User: The target is cellulose synthase from Pseudomonadaceae, possibly just one domain of it.

Target sequence: MTSANPIETRSLAYLAKQRGSAQGLPMLQALVGEMFDSAGEHDGCAFMRHVGRRMANELGTPSASTLEALEEAINNQWLGMDWGWVTLTTDGRSLTLTHGAYPGAGGGSSQWQAAMAALLEGLYEAWLVVLGEGAPLRVSCTEQVEMALVFRCHGA

Starting binder: MSLEEELEEAVEKQKERWKKKGPSKISLLIQLIFPPAEYKDHPEFEELYEEYEEKLEEVYEEVKEEKEEEN

A model of the two together, with the target as the first chain:
Amino acid sequence: MTSANPIETRSLAYLAKQRGSAQGLPMLQALVGEMFDSAGEHDGCAFMRHVGRRMANELGTPSASTLEALEEAINNQWLGMDWGWVTLTTDGRSLTLTHGAYPGAGGGSSQWQAAMAALLEGLYEAWLVVLGEGAPLRVSCTEQVEMALVFRCHGA
Amino acid sequence: MSLEEELEEAVEKQKERWKKKGPSKISLLIQLIFPPAEYKDHPEFEELYEEYEEKLEEVYEEVKEEKEEEN
């Protein structure tokens, strides 16, 4: 194995410990594929963003008052679900989220990867709108790297 | 309302939210990323934004200190 960047290394280490996701993942990937084939990618992604918003509501918004505490709270949530890890970074005028080792990272179809990106867009947007006290923000996936998705928080 | 007045109003609204729910560096960051919507094309945006940033950070520290003294 060639040297991997830090994102790939952290994601691979996480996935090496993962045990439970195999029970449902093939069926979910098939479901997403059928949905995208039937509705098209644009409508499929819109549906998945709505799924992400629903999940954010059901999980509840993490309680945190600093970025470091928020990152820790989100990571505790993801650890309990085997949904990987996240890092939050800022330069003071932007916020970036990097989510590695999400379900099906490094595998699955391109439709699956698009579906997960859209789901996490909706999920993180819903959480950040609450934490930002109603600020008119959007979250968009801006990059897919090996085993991770990169999101940027931006104006609507 | 002028842009300066909108920024001052935004700072005061955030101050009231922090007094009610406690100060948060997360909402501070988000308010710095998304100042009120009409700023993007304003010719003085960078100067007004820097003033907004300074005022918002000052208010954050004021409320933080007040909360530490209250309980």

Every structure and outcome here comes from computational prediction, with nothing measured in an experiment.

What does P23L/I26Y/F34D do to the binder in the first round?

Expert: It is predicted to impair binding severely, and the model cannot place the binder reliably. In the starting design, binder Ile26 sits against target Ala64, Ser65, Thr66 and Leu70, Phe34 covers target Leu137 and the Cys153 to Gly155 strand, and Pro23 only grazes target Ser65. Tyrosine may crowd the first patch and aspartate would put charge on the second, but the effects cannot be separated. The starting sequence remains the working design.

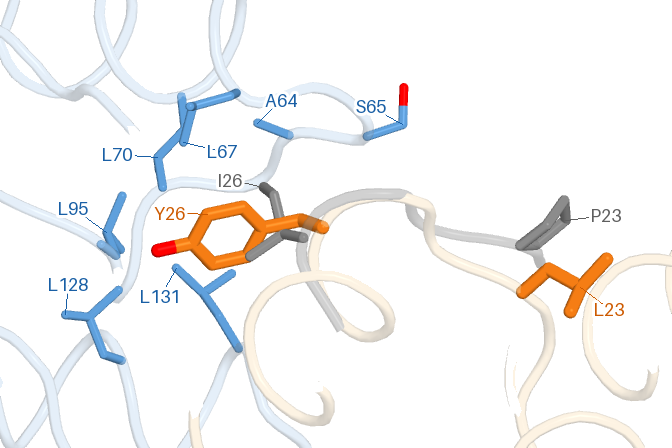
I26Y and P23L near target Ser65, Leu67 and Leu70, with old side chains gray, new ones orange and target residues blue. Each close-up shows one of several predicted models, with close polar atoms joined by dashes; the description keeps to bonds found in a majority of the models.

User: What about I26R/L29M/L32K?

Expert: Predicted binding is greatly impaired, with no dependable pose. Like Ile26, binder Leu29 lies on helix 2, where it meets target Leu67, Thr90, Gly92 and Leu95; Leu32 just brushes Gly92. Adding positive charges beside this oily surface is a likelier problem than the conservative methionine. The mutations are dropped.

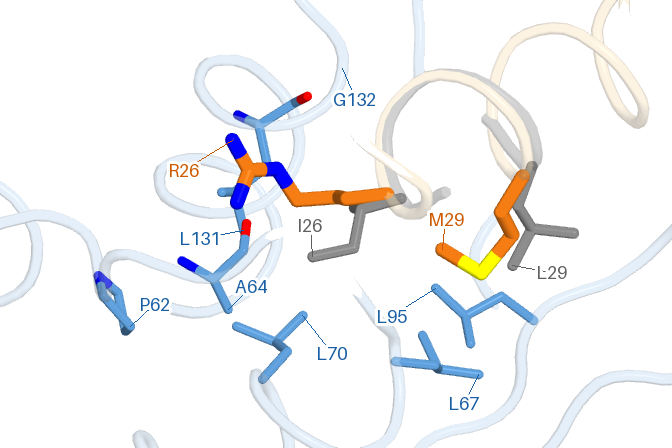
I26R and L29M, laid onto the earlier design's pose, near target Leu67, Leu70 and Leu95.

User: And R17A/P23N/K55R?

Expert: These are predicted to impair binding heavily, leaving the complex uncertain, and are not kept. Binder Arg17, on helix 1, forms a salt bridge with target Glu133, which alanine cannot do. Since Pro23 is peripheral and Lys55 has no lasting target contact, losing the arginine is a plausible cause.

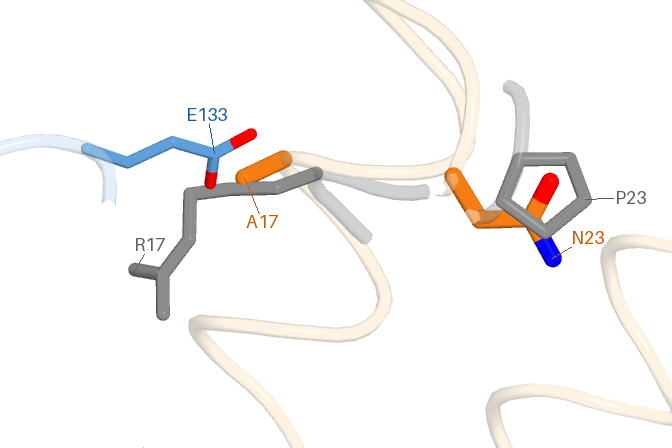
R17A and P23N, shown with target Glu133.

User: How does K25L/L29T fare?

Expert: The pair is predicted to impair binding, and no reliable pose emerges. Binder Lys25 rests against target Thr66 and hydrogen-bonds to Ser65 backbone to backbone, a bond leucine could also make. Suspicion falls more on Thr29, which is shorter and more polar than leucine and may cover target Leu67 and Leu95 poorly. The working design is unchanged.

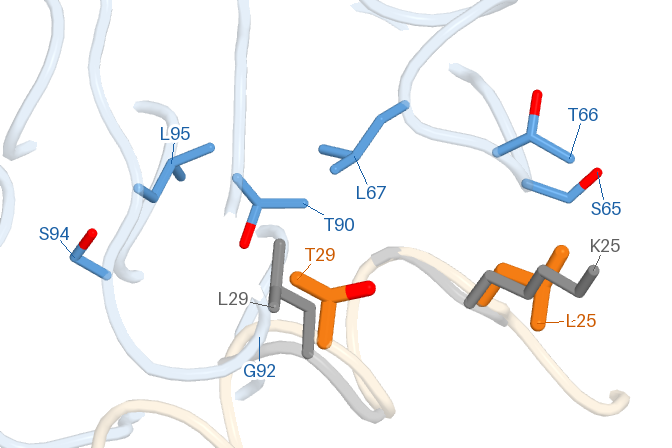
L29T and K25L beside target Ser65, Thr66, Leu67 and Leu95.

User: What happens with F34M/Y49F?

Expert: This is predicted to improve binding and becomes the working design. Binder Met34 keeps target Leu137 and Gly155, trading Cys153 and His154 for Pro136. Phe49, on helix 3, leans on target Arg93 as tyrosine did. Elsewhere, binder Ile26 and Ile30 reach target Leu131, and Glu53 gains a salt bridge with Arg93. Flexible methionine may let helix 2 settle more snugly, though either mutation could contribute.

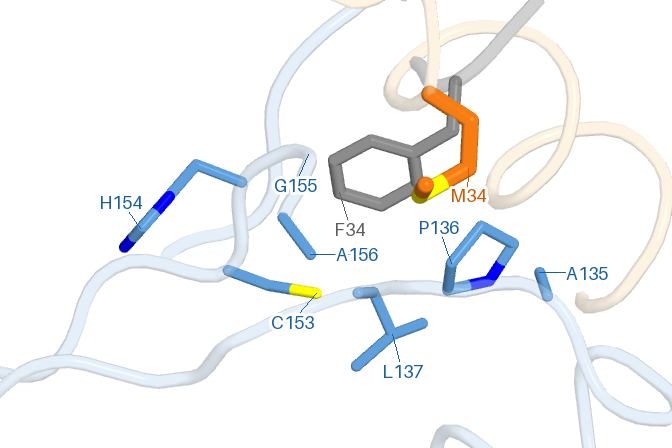
F34M beside target Pro136, Leu137 and Gly155.

User: Next is R17K/I30L.

Expert: Predicted binding is essentially unchanged, so neither is adopted. Binder Leu30 touches the same target residues as isoleucine: Leu128, Leu131, Gly132 and Leu137. Lys17 loses the salt bridge to target Glu133 but stays against it and hydrogen-bonds to its backbone. Both swaps preserve the side chain's character, which probably explains the tolerance.

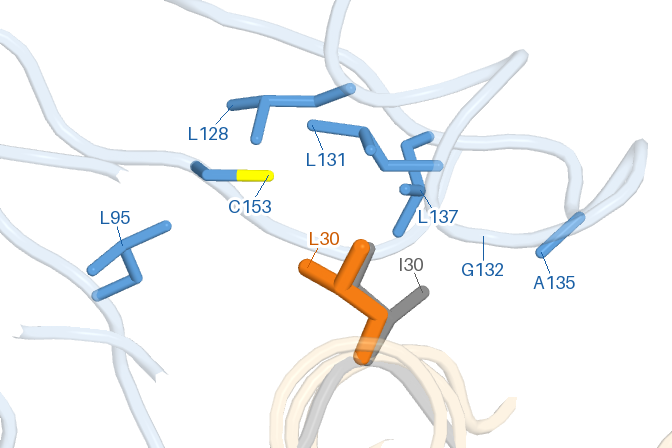
I30L among target Leu128, Leu131, Gly132 and Leu137.

User: What does R17Y/K21R/E53Y give?

Expert: A large predicted impairment of binding, without a trustworthy pose. The tyrosines remove the binder's salt bridges from Arg17 to target Glu133 and from Glu53 to target Arg93, while Lys21 was only marginally near Glu133. Losing charge pairing on both sides may be responsible. The working design stands.

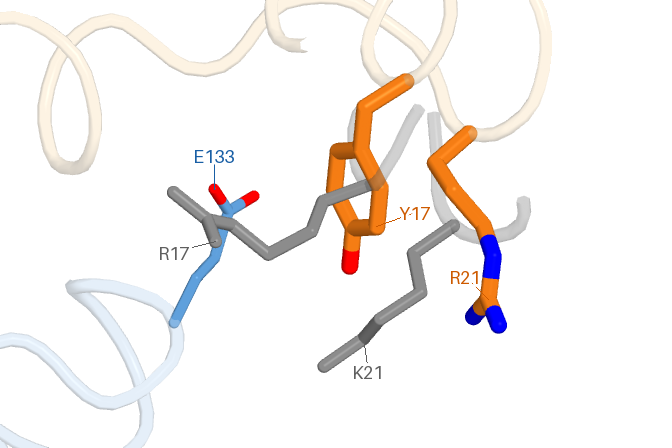
R17Y and K21R, shown with target Glu133.

User: And E46A/E53D?

Expert: Binding is predicted to be impaired, so these are discarded. Both binder glutamates, on helix 3, paired with target Arg93. Alanine has no charge, aspartate has less reach, and neither holds a contact. Binder Asp41 pairs with Arg93 instead and Met34 gains a backbone bond to target Gly155, but contacts with target Ala64, Ser65 and Gly92 slip. The substitute pairing apparently does not compensate.

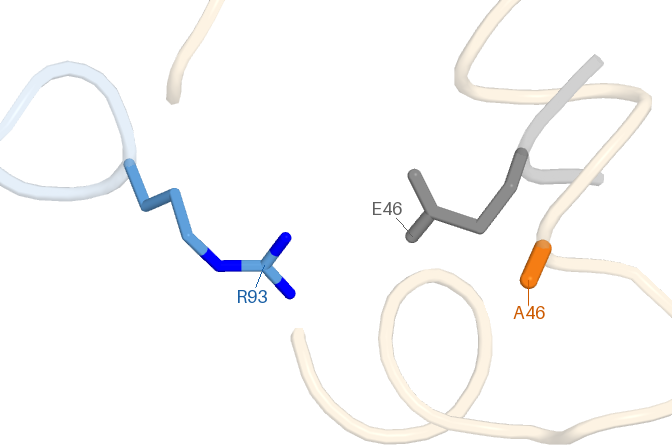
E46A beside target Arg93.

User: How about I26L/I30L/A37G?

Expert: Together they are predicted to improve binding, and all carry forward. Binder Leu26 keeps isoleucine's contacts and adds target Leu67 and a backbone hydrogen bond with Ser65. Leu30 retains target Leu131, Gly132 and Leu137 but leaves Leu128, and loop position 37 still has no stable contact. Binder Ile33 gains a backbone bond to target Gly155, while Leu29 loses Leu95 and Met34 loses Leu137 and Gly155. I30L was in a neutral pair earlier, so Leu26's fit is an attractive explanation, though unproven.

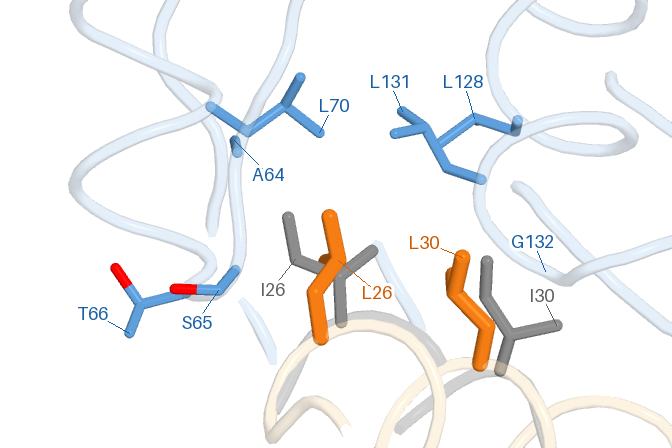
I26L and I30L near target Ser65, Leu70, Leu131 and Gly132.

User: What comes of L26Q/M34W?

Expert: The prediction is sharply impaired binding and an unresolved complex. Glutamine puts a polar amide where binder Leu26 nestled among target Leu67, Leu70 and Leu131. Tryptophan adds considerable bulk where Met34 touched target Pro136. Either could disrupt the fit, and neither is kept.

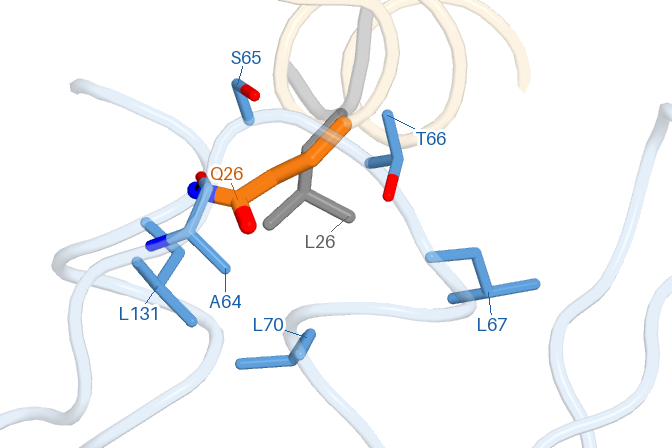
L26Q among target Leu67, Leu70 and Leu131.

User: And R17N/I33K?

Expert: These are predicted to impair binding drastically, with no credible placement of the binder, and are dropped. Asparagine lacks the charge and length that binder Arg17 brings to target Glu133. Ile33 lay against target Arg93, Ser94, Leu137 and Cys153, so lysine would bring positive charge near both an arginine and nonpolar side chains.

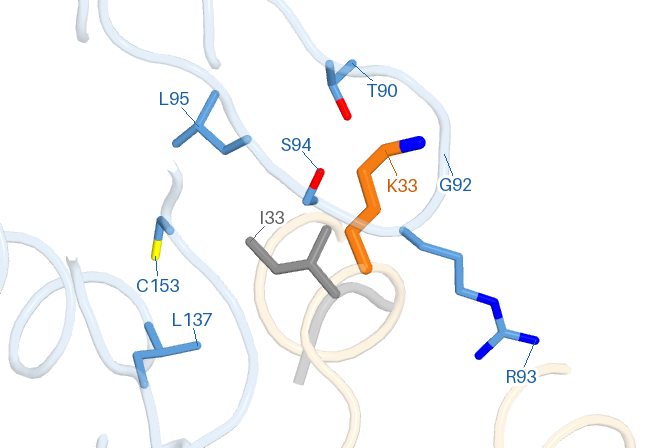
I33K near target Arg93, Ser94, Leu137 and Cys153.

User: What about L26K/F45M/E46F?

Expert: Predicted binding is again badly impaired, and the pose is uncertain. Binder Lys26 would carry charge into the target's leucine cluster, and Phe46 cannot keep glutamate's salt bridge with target Arg93. Phe45 only skimmed that arginine, so the other two mutations are likelier causes. The working design stays.

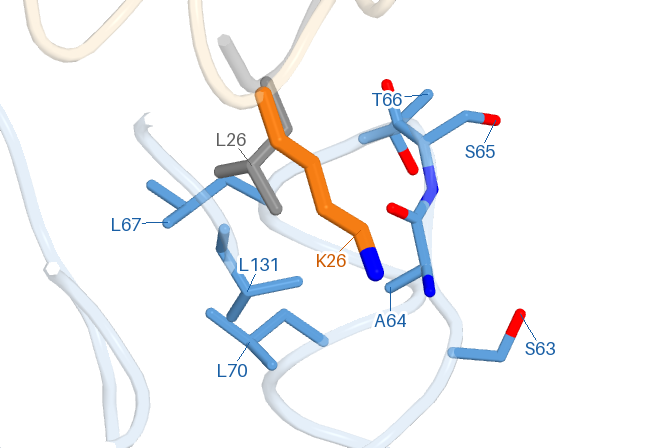
L26K, laid onto the earlier design's pose, near target Leu67, Leu70 and Leu131.

User: How does K25E/P36H do?

Expert: It is predicted to improve binding, and both mutations join the working design. Binder Glu25 keeps the backbone bond with target Ser65 and adds contact with Thr66. In the loop, Pro36 only grazed target Gly155 and Ala156, whereas His36 lies against Arg93. Binder Glu38 gains a backbone bond to Ala156, Ile33 exchanges Cys153 and its Gly155 bond for His154, and Phe49 leaves Arg93. Replacing rigid proline may let the loop fit better, but neither mutation is tested alone.

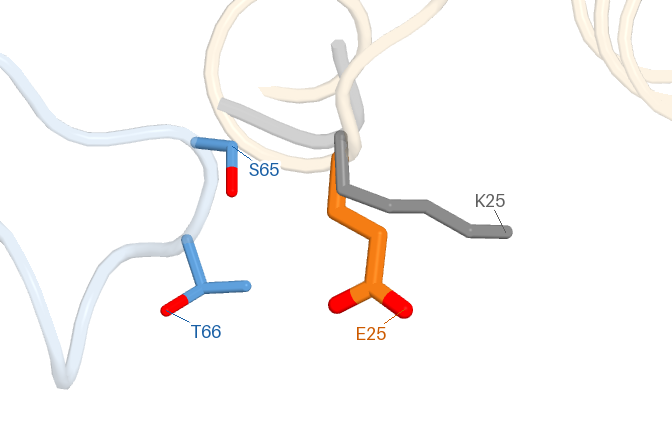
K25E beside target Ser65 and Thr66.

User: Next comes A10E/S24T/E53R.

Expert: They make no real difference to predicted binding and are left out. Binder Thr24 touches target Ser65 just as serine did, and positions 10 and 53 have no persistent target contact before or after. Glu53 has already lost its pairing with target Arg93, which may be why reversing its charge is tolerated.

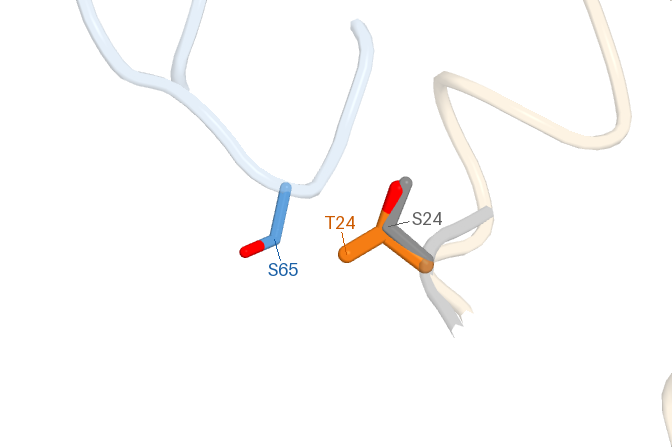
S24T beside target Ser65.

User: What does R17M/L56H do?

Expert: It is predicted to impair binding greatly and is not retained. Binder Met17 still touches target Glu133, but the salt bridge is gone, as is binder Gln14's hydrogen bond to that glutamate. A new bond from binder Ser24 to the target Ser65 backbone evidently does not compensate. Contact without polar pairing seems insufficient at position 17, although His56, away from the target, could also disturb the binder's fold.

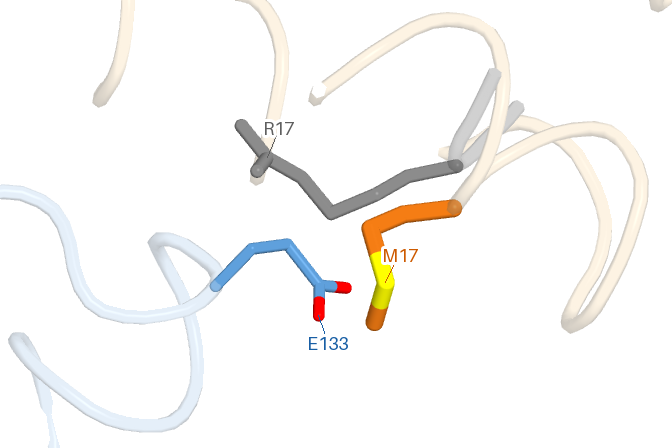
R17M beside target Glu133.

User: And S24Y/G37K?

Expert: Binding is predicted to be strongly impaired, with no reliable complex, so both are set aside. Binder Ser24 sits against target Ser65, and Gly37 lies at the fringe of target Gly155 and Ala156. Larger side chains may crowd these loop positions, but such light contacts do not clearly explain so large a loss.

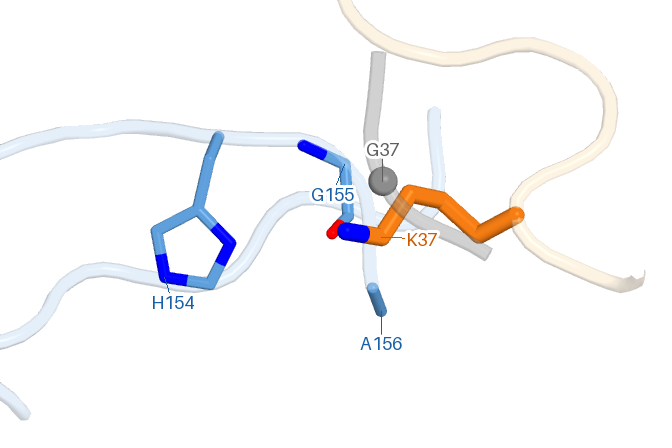
G37K near target His154, Gly155 and Ala156.

User: What about I33E/G37N?

Expert: A major impairment of binding is predicted, and the working design stands. Binder Ile33 touched target Arg93, Ser94, Leu95 and His154; glutamate keeps only Arg93, with no salt bridge. Asn37 merely brushes His154, and binder Glu38 loses its bond to target Ala156, although Ser24 gains one to Ser65. Given the earlier result involving lysine, position 33 seems to need nonpolar bulk more than either charge.

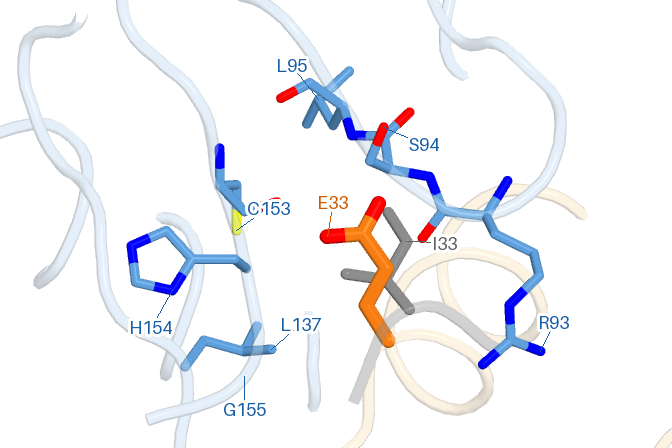
I33E near target Arg93, Ser94, Leu95 and His154.

User: And K20E/E44G?

Expert: Predicted binding stays about level. Neither binder position, 20 on helix 1 or 44 in a loop, engages the target consistently before or after, which fits the lack of effect. They are not adopted.

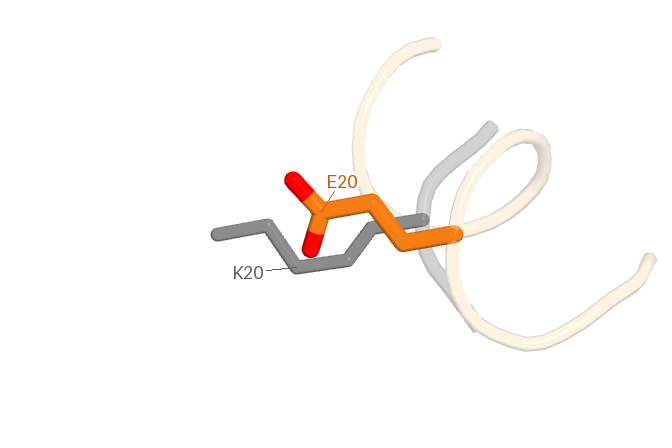
K20E, with no target residue close enough to be drawn.

User: Which design comes out best overall?

Expert: The working design carrying K25E/I26L/I30L/F34M/P36H/A37G/Y49F. It is predicted to bind far better than the start, with a confidently modelled interface.

Final sequence: MSLEEELEEAVEKQKERWKKKGPSELSLLLQLIMPHGEYKDHPEFEELFEEYEEKLEEVYEEVKEEKEEEN

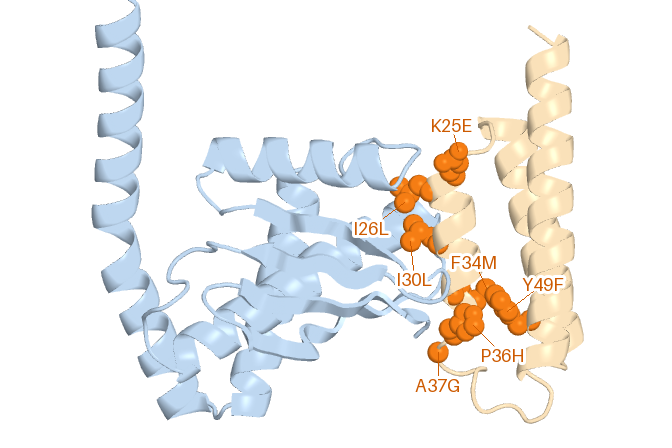
The whole final complex, with the target pale blue, the binder pale orange and side chains that differ from the start as orange spheres.

User: What does this target want from a binder?

Expert: The predictions favor a face of medium-sized nonpolar side chains on binder helix 2. Leu26 fits among target Leu67, Leu70 and Leu131, and Leu29 meets Leu67 and Thr90. Leucine or isoleucine at 30 covers target Leu131, Gly132 and Leu137. Ile33 lies along target Arg93 to Leu95 and His154, and Met34 meets Ala135 and Pro136.

Around that face, they favor complementary charges: binder Arg17, or possibly lysine, at target Glu133 with support from Gln14, and Glu46 at target Arg93, with His36 alongside. Hydrogen bonds to the target backbone secure the edges, from binder Glu25 and Leu26 to Ser65, Gln31 to Gly132, and Glu38 to Ala156.

They disfavor charged or polar side chains at binder positions 26, 29, 33 and 34, tyrosine at 26, tryptophan at 34, uncharged residues at 17 and 46, and bulk at 24 and 37. Because mutations always came in groups, each of these preferences is an inference.